Reshaping a minibinder against an HPt domain

We begin with a 74-residue minibinder that lays its first two helices against a mostly helical surface of its target, an HPt domain-containing protein from a Deltaproteobacteria bacterium. Every structure and binding outcome here is computed rather than measured.

The starting design: MSDEEKTRKILRLALRFLLKQKKNKEFSEKDKDIIEMLVHAAARFEIKSSGGGKSLSEVKKDFYKELEEEAENA

The target: MTTQKIKLDIIQISETLGFEFHEYLEVLDVFLDNTPAVIEDFKVRIKERNFQEASELCHLIKGGASSIGLDLISDVAHDIEKACKNGNSSIIPGLLEKLVELVQQLENQRKSVA

The predicted pose of the binder on its target:
């Protein structure tokens, strides 16, 4: 598994996407606060074999991440969503571990912004 | 900040994006995705504070209705 690094350049992302700086931070903070809860709900749905609802949770993460320029996270969420829809559950644990790692990296980089 | 205050703050943020979308006429999928994420987050805080009387889907539907009404009155 390749260790990928998120580079959070808020100024560059906000300019590219048309956000004001503080507006971007508000949305990013909601994403960071909500996504761990969505991941925990996803784990519950997988244990219940409810792959339809599990895929919907991944779709939410994918769309949220993409909308704020977090392409690495969005791509992994997309892969998990496809695995749920295709019944390819054997690859989900590895992809989920990658997703959790990327979200943790993002959280750490957010904390370093003054 | 209480869960109720977090819910209201997030919904006000969602309303700002909805109003920008209506004014800009250049609606984007990005704006739709942001609003969906914000409504989901607000709904989770609402269920947490209310003790889980409504489903997440029901709360999200209620919030979308509230946002649409507030945007129409803006």
């Amino acid at each position: 598994m390749t260790t990928q690094k998120i580079k959070l350049d808020i100024i560059q992302i906000s300019e590219t996407l048309g956000f004001e700086f503080h507006e971007y931070l508000e949305v990013l903070d909601v994403f960071l606060d909500n996504t761990p809860a969505v991941i925990e709900d996803f784990k519950v749905r997988i244990k219940e074999r409810n792959f339809q609802e599990a895929s919907e949770l991944c779709h939410l993460i994918k769309g949220g991440a993409s909308s704020i320029g977090l392409d690495l996270i969005s791509d992994v969420a997309h892969d998990i969503e496809k695995a749920c829809k295709n019944g390819n559950s054997s690859i989900i644990p590895g992809l989920l571990e990658k997703l959790v790692e990327l979200v943790q990296q993002l959280e750490n980089q957010r904390k370093s912004v003054a | 900040m209480s869960d109720e205050e977090k819910t209201r703050k997030i919904l006000r943020l969602a309303l700002r994006f909805l109003l920008k979308q209506k004014k800009n006429k250049e609606f984007s999928e990005k704006d739709k995705d942001i609003i969906e994420m914000l409504v989901h987050a607000a709904a989770r805080f609402e269920i947490k504070s209310s003790g889980g009387g409504k489903s997440l889907s029901e709360v999200k539907k209620d919030f979308y209705k509230e946002l649409e009404e507030e945007a129409e009155n803006a």

On the binder's first helix, Ile10, Leu13 and Phe17 cover a nonpolar patch around target Phe19, Val27 and Val30, while Arg16 and Lys20 pair with target glutamates. The second helix adds Ile34, Met37 and Leu38, and farther along, its Arg44 forms a salt bridge with target Asp41. Each replacement is made in the binder, and each variant is built on and compared with the best design so far.

We first take Glu36 to Asp and Ala41 to Ser. The old residues touch target Leu60 and Asn34, respectively. Following these replacements, the complex shows improved predicted binding. Ser41 stays against target Asn34, while Asp36 only grazes Leu60. Binder Ile10 loosens from target Val30, and binder Lys30 loses a hydrogen bond, so the contacts don't explain the gain. We keep both replacements.

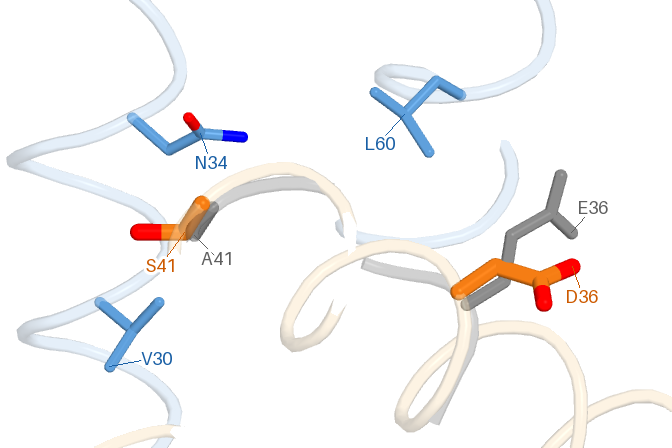
Ala41 to Ser and Glu36 to Asp, with old side chains gray, new ones orange, and target Val30, Asn34 and Leu60 blue. These views use one predicted model apiece and draw its polar contacts as dashes; some don't hold up in repeat predictions, and the text doesn't count them.

Next come Arg16 to Lys and Met37 to Gly. The arginine now pairs with target Glu23 and Glu26, and the methionine rests against target Phe31. From what the model says, this likely diminishes binding greatly. Lys16 keeps only the Glu23 bridge, and Gly37 no longer reaches Phe31. Glycine probably leaves a hollow in the interface and may also loosen the helix.

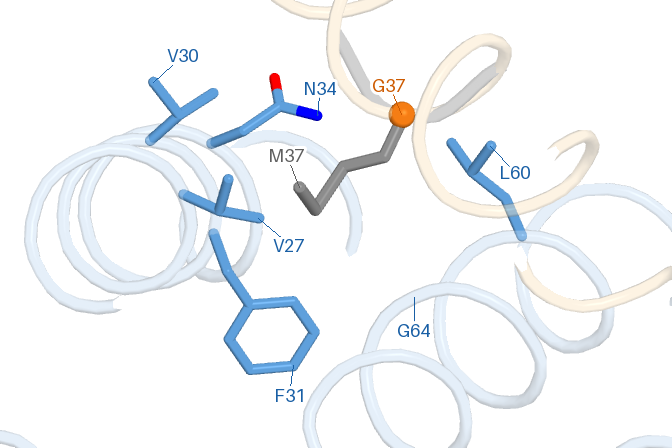
Met37 to Gly, with target Phe31, Asn34 and Leu60.

Now consider Ile10 to Leu and His40 to Tyr, where the old residues brush target Val30 and lie against target Leu60, respectively. Modelled with the target, this variant is seemingly a weaker binder. Leu10 settles against Val30, and Tyr40 spreads over target Val38, Leu57 and Leu60, hydrogen bonding to Asp41. But binder Arg16 and Arg44 lose polar contacts, which may outweigh the added packing.

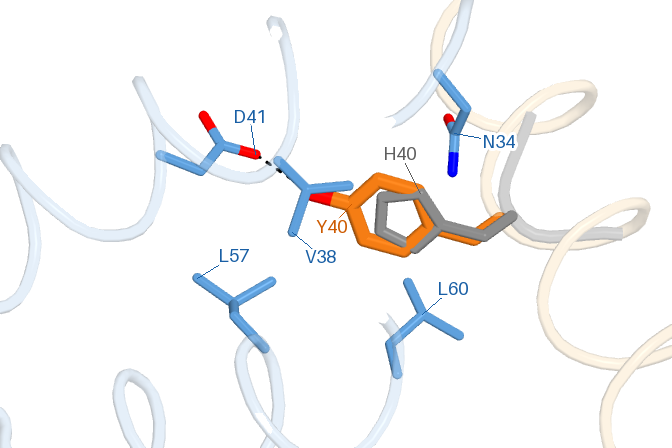
His40 to Tyr, with target Val38, Asp41, Leu57 and Leu60.

Suppose we take Met37 to Phe and Arg44 to Ser. The methionine meets target Phe31, while the arginine now pairs with target Asp33, hydrogen bonds to Asn34 and touches Ala37. With these in place, predicted binding falls sharply. Phe37 contacts target Val30, Phe31, Leu60 and Gly64, but Ser44 only skims Asn34. A crowded ring, the missing arginine, or both could be responsible.

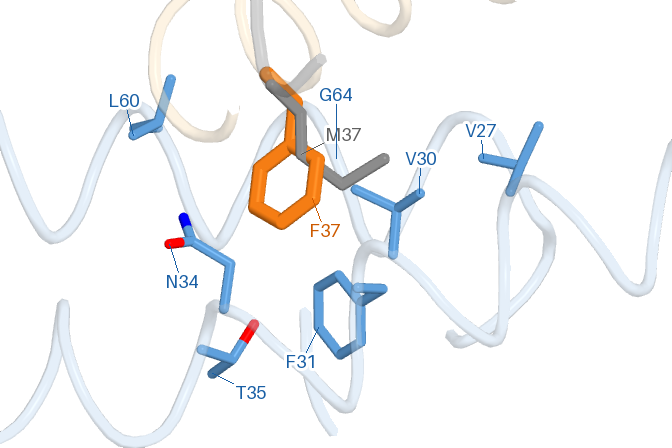
Met37 to Phe, with target Val30, Phe31, Leu60 and Gly64.

Another variant combines Phe17 to Ile with Ile34 to Phe. Phe17 covers target Phe19, Glu23 and Val27, and Ile34 meets target Phe19 and Ser67. Following this exchange, the modelled complex shows severely impaired binding. Phe34 adds target Val27 and Ile68, but Ile17 scarcely reaches the surface. Apparently a ring on the second helix cannot stand in for one on the first.

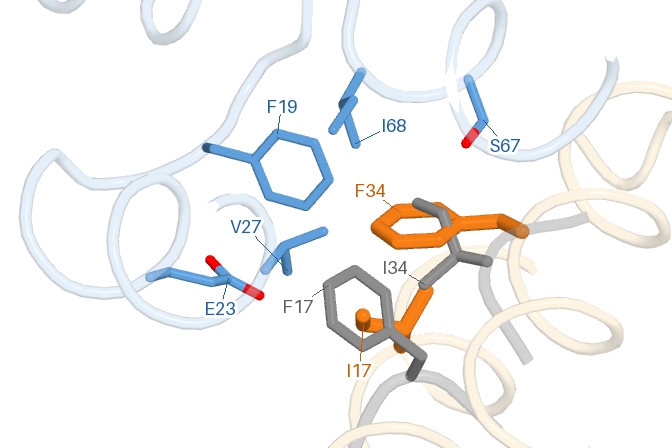
Ile34 to Phe and Phe17 to Ile, with target Phe19, Val27 and Ser67.

We turn to binder Asp33 to Ser and Leu38 to Glu. The originals touch target Gly63 and Val30, respectively. The model says this likely weakens binding a great deal. It finds no reliable placement for the binder, so we have no new contacts to read. A plausible cause is the cost of burying glutamate's charge against a nonpolar valine.

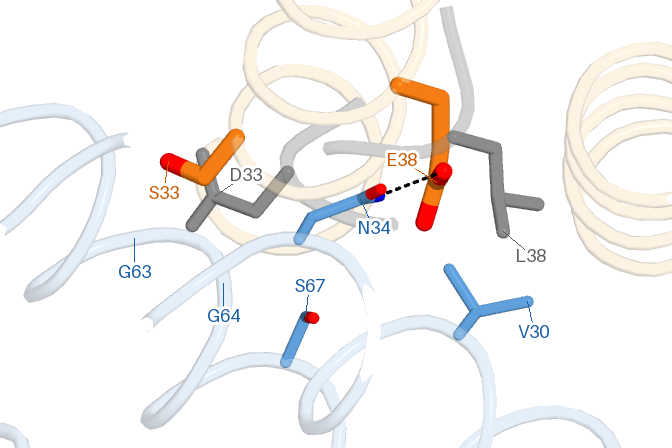
Binder Asp33 to Ser and Leu38 to Glu, with target Val30 and Gly63.

Now we pair Lys30 to Asn with Met37 to Phe. The lysine lies against target Ser67, and the methionine against target Phe31. In the model, this variant is seemingly a far weaker binder. Asn30 hydrogen bonds to the backbone of Ser67, and Phe37 again touches a broad patch, while binder Arg44 loses its bridge to target Asp33. The ring may be wedging the helix out of position.

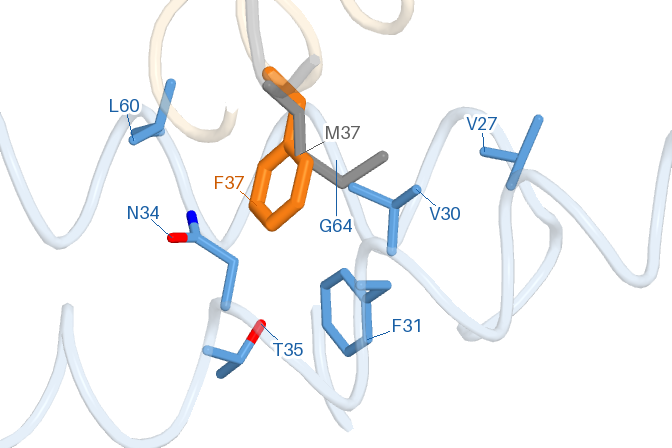
Met37 to Phe, with target Val30, Phe31, Asn34, Leu60 and Gly64.

What about Arg16 to Lys together with Met37 to Phe? The arginine bridges target Glu23 and Glu26, and the methionine meets target Phe31. With both in place, computed binding drops steeply. Lys16 holds only Glu23, Phe37 spreads as before, and binder Arg44 again parts from target Asp33. The ring is the common suspect across these variants, although none tests it alone.

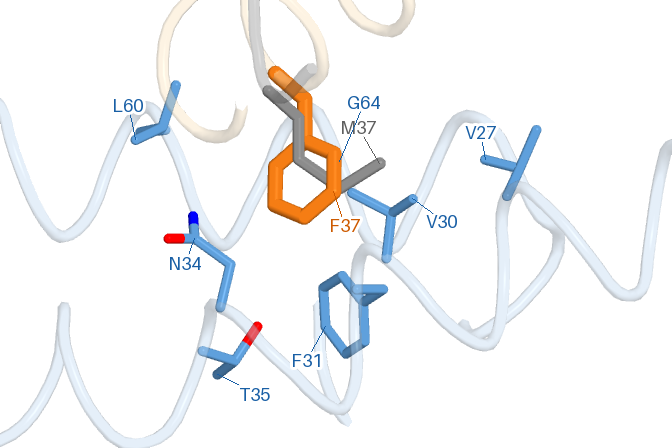
Met37 to Phe, beside target Phe31, Leu60 and Gly64.

On the first helix, we take Ile10 to Arg and Leu13 to Ala. Ile10 grazes target Val30, and Leu13 lies across target Glu26 and Val27. Following these replacements, the complex shows greatly impaired predicted binding. The binder's position is too uncertain to assign contacts. Shrinking the leucine while adding a nearby charge probably spoils the nonpolar face.

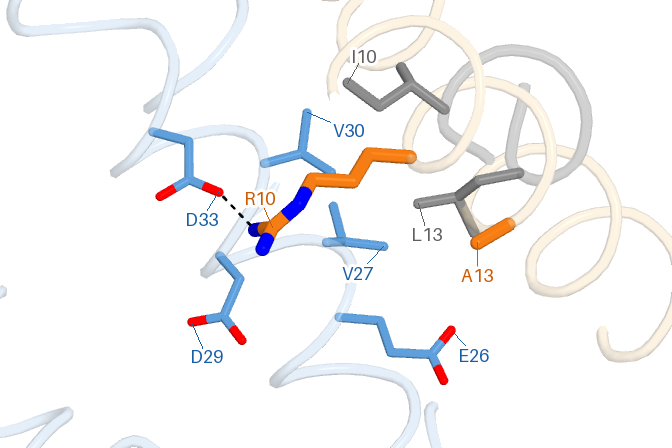
Ile10 to Arg and Leu13 to Ala, with target Glu26, Val27 and Val30.

Next are binder Arg16 to Tyr and Asp33 to Ala. The arginine pairs with target Glu23 and Glu26, and the aspartate sits against target Gly63. From what the model says, this likely has little effect on binding. Tyr16 leans on Glu23 and hydrogen bonds to it, while Ala33 still touches Gly63. Neither charge seems essential, though a regained hydrogen bond from binder Lys30 may compensate. We leave both replacements behind.

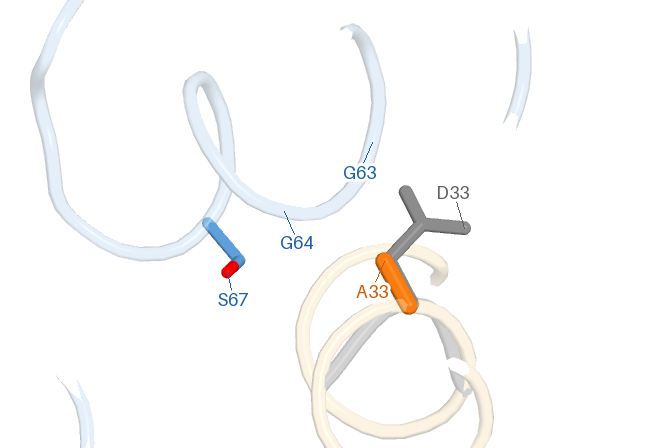
Binder Asp33 to Ala, with target Gly63, Gly64 and Ser67.

Consider Phe17 to Val and Lys20 to Tyr. The ring covers target Phe19, Glu23 and Val27, and the lysine pairs with that same glutamate. The modelled variant appears to bind more weakly. Val17 retains only Phe19, and Tyr20 merely brushes target Gly18. Reduced coverage and the lost salt bridge could both contribute.

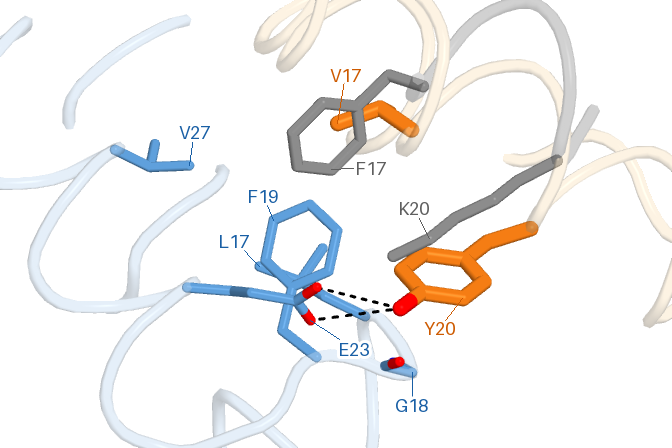
Phe17 to Val and Lys20 to Tyr, with target Gly18, Phe19, Glu23 and Val27.

We then take Arg16 to Glu and Arg44 to Lys. Arg16 engages target Glu23 and Glu26, while Arg44 meets target Asp33, Asn34 and Ala37. With these in place, expected binding falls a long way. Glu16 makes no lasting contact, and Lys44 pairs with target Asp41 instead. The target's glutamates probably repel the new one, and lysine may be unable to reproduce arginine's spread of hydrogen bonds.

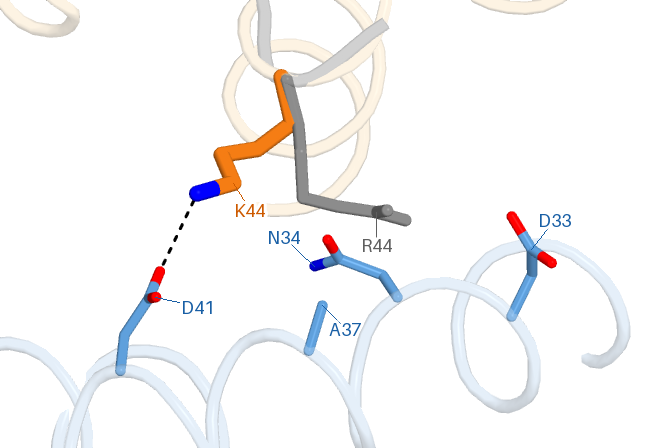
Arg44 to Lys, with target Asp33, Asn34, Ala37 and Asp41.

Another variant joins Phe27 to Lys with Phe45 to Tyr. Binder Phe27 sits in a loop without a consistent target contact, and Phe45, on the second helix, skims target Asp33. Following these replacements, the modelled complex shows improved binding. Tyr45 hydrogen bonds to that aspartate, and binder Lys30 regains its bond to the backbone of target Leu17. The new hydroxyl is a plausible cause, but Lys27, though still off the interface, may help by influencing the loop. We carry both forward.

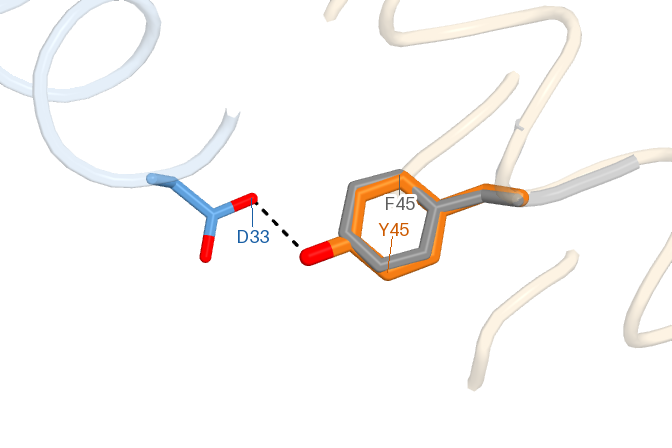
Phe45 to Tyr, with target Asp33.

Now come Lys23 to Arg on the first helix and Asp62 to Glu on the third. Neither original keeps contact with the target. According to the model, these likely leave binding about the same. The new residues also stay clear and preserve the charges, which presumably explains the result. We keep neither.

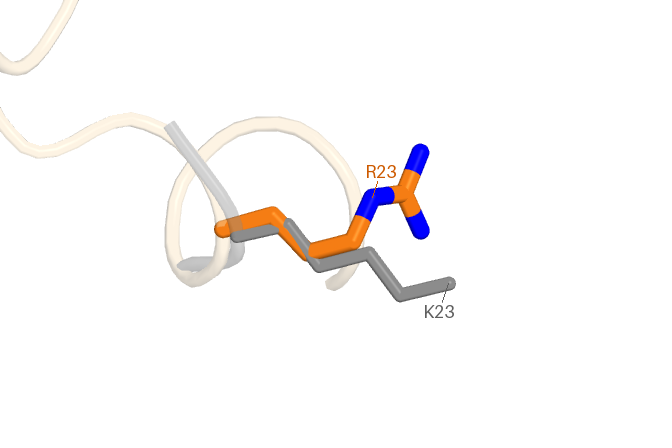
Lys23 to Arg, with no target residue near enough to draw.

We move to Leu13 to Met and Arg16 to Val. The leucine covers target Glu26 and Val27, and the arginine bridges target Glu23 and Glu26. Modelled in the complex, this variant is seemingly no different as a binder. Met13 extends to target Val30, while Val16 gives up both bridges. Extra packing may offset that loss, or the bridges may contribute little. The best design so far stands.

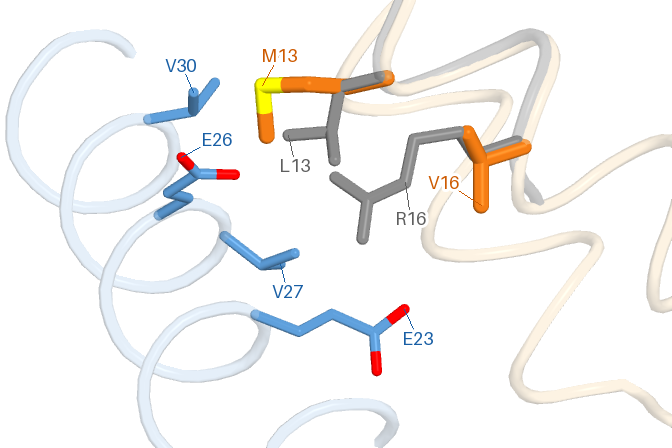
Leu13 to Met and Arg16 to Val, with target Glu23, Glu26, Val27 and Val30.

Take Met37 to Leu and Lys60 to Met. The methionine rests on target Phe31, while the lysine, on the third helix, has no regular target partner. With these in place, predicted binding stays roughly level. Leu37 touches target Val30 and Phe31, and Met60 remains off the interface. Leucine seems to fill the space about as well as methionine. Neither replacement is kept.

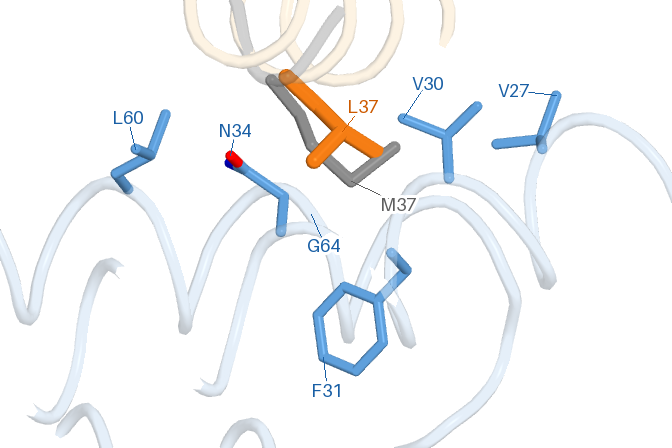
Met37 to Leu, with target Val30 and Phe31.

The best design overall carries Phe27 to Lys, Glu36 to Asp, Ala41 to Ser and Phe45 to Tyr. It is predicted to bind better than the starting design, with a confidently modelled interface.

Its sequence: MSDEEKTRKILRLALRFLLKQKKNKEKSEKDKDIIDMLVHSAARYEIKSSGGGKSLSEVKKDFYKELEEEAENA

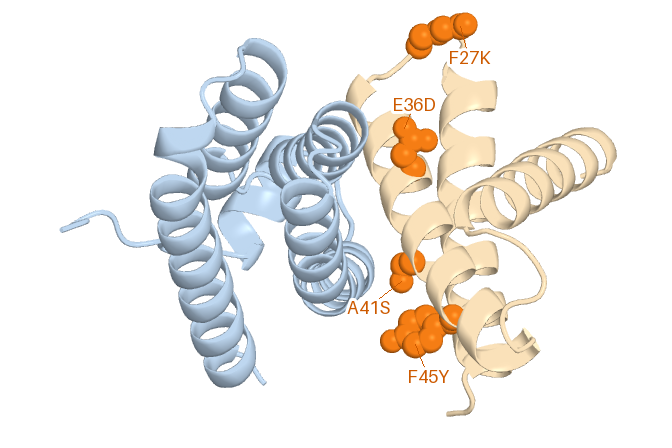
The final complex, with the target pale blue, the binder pale orange, and side chains that differ from the start as orange spheres.

So what does this target want? The predictions favor a nonpolar core of binder Leu13, Phe17, Ile34, Met37 and Leu38 over target Phe19, Val27, Val30 and Phe31. That suggests leucine or methionine at 13 and 37, an aromatic ring at 17, and medium-sized aliphatic side chains at 34 and 38. Around the core, they favor binder Lys20 beside target Glu23, Lys30 at the backbone of target Leu17, and Ser41, Arg44 and Tyr45 facing target Asp33 and Asn34. Binder position 16 accepts arginine, tyrosine or valine.

Because replacements come in pairs, these preferences remain inferences. The predictions lean against shrinking binder positions 13 or 17, placing glycine or phenylalanine at 37, putting a negative charge at 16 or 38, and giving up Arg44. They also give no reason to add large rings at 34 or 40 simply because those touch more of the target.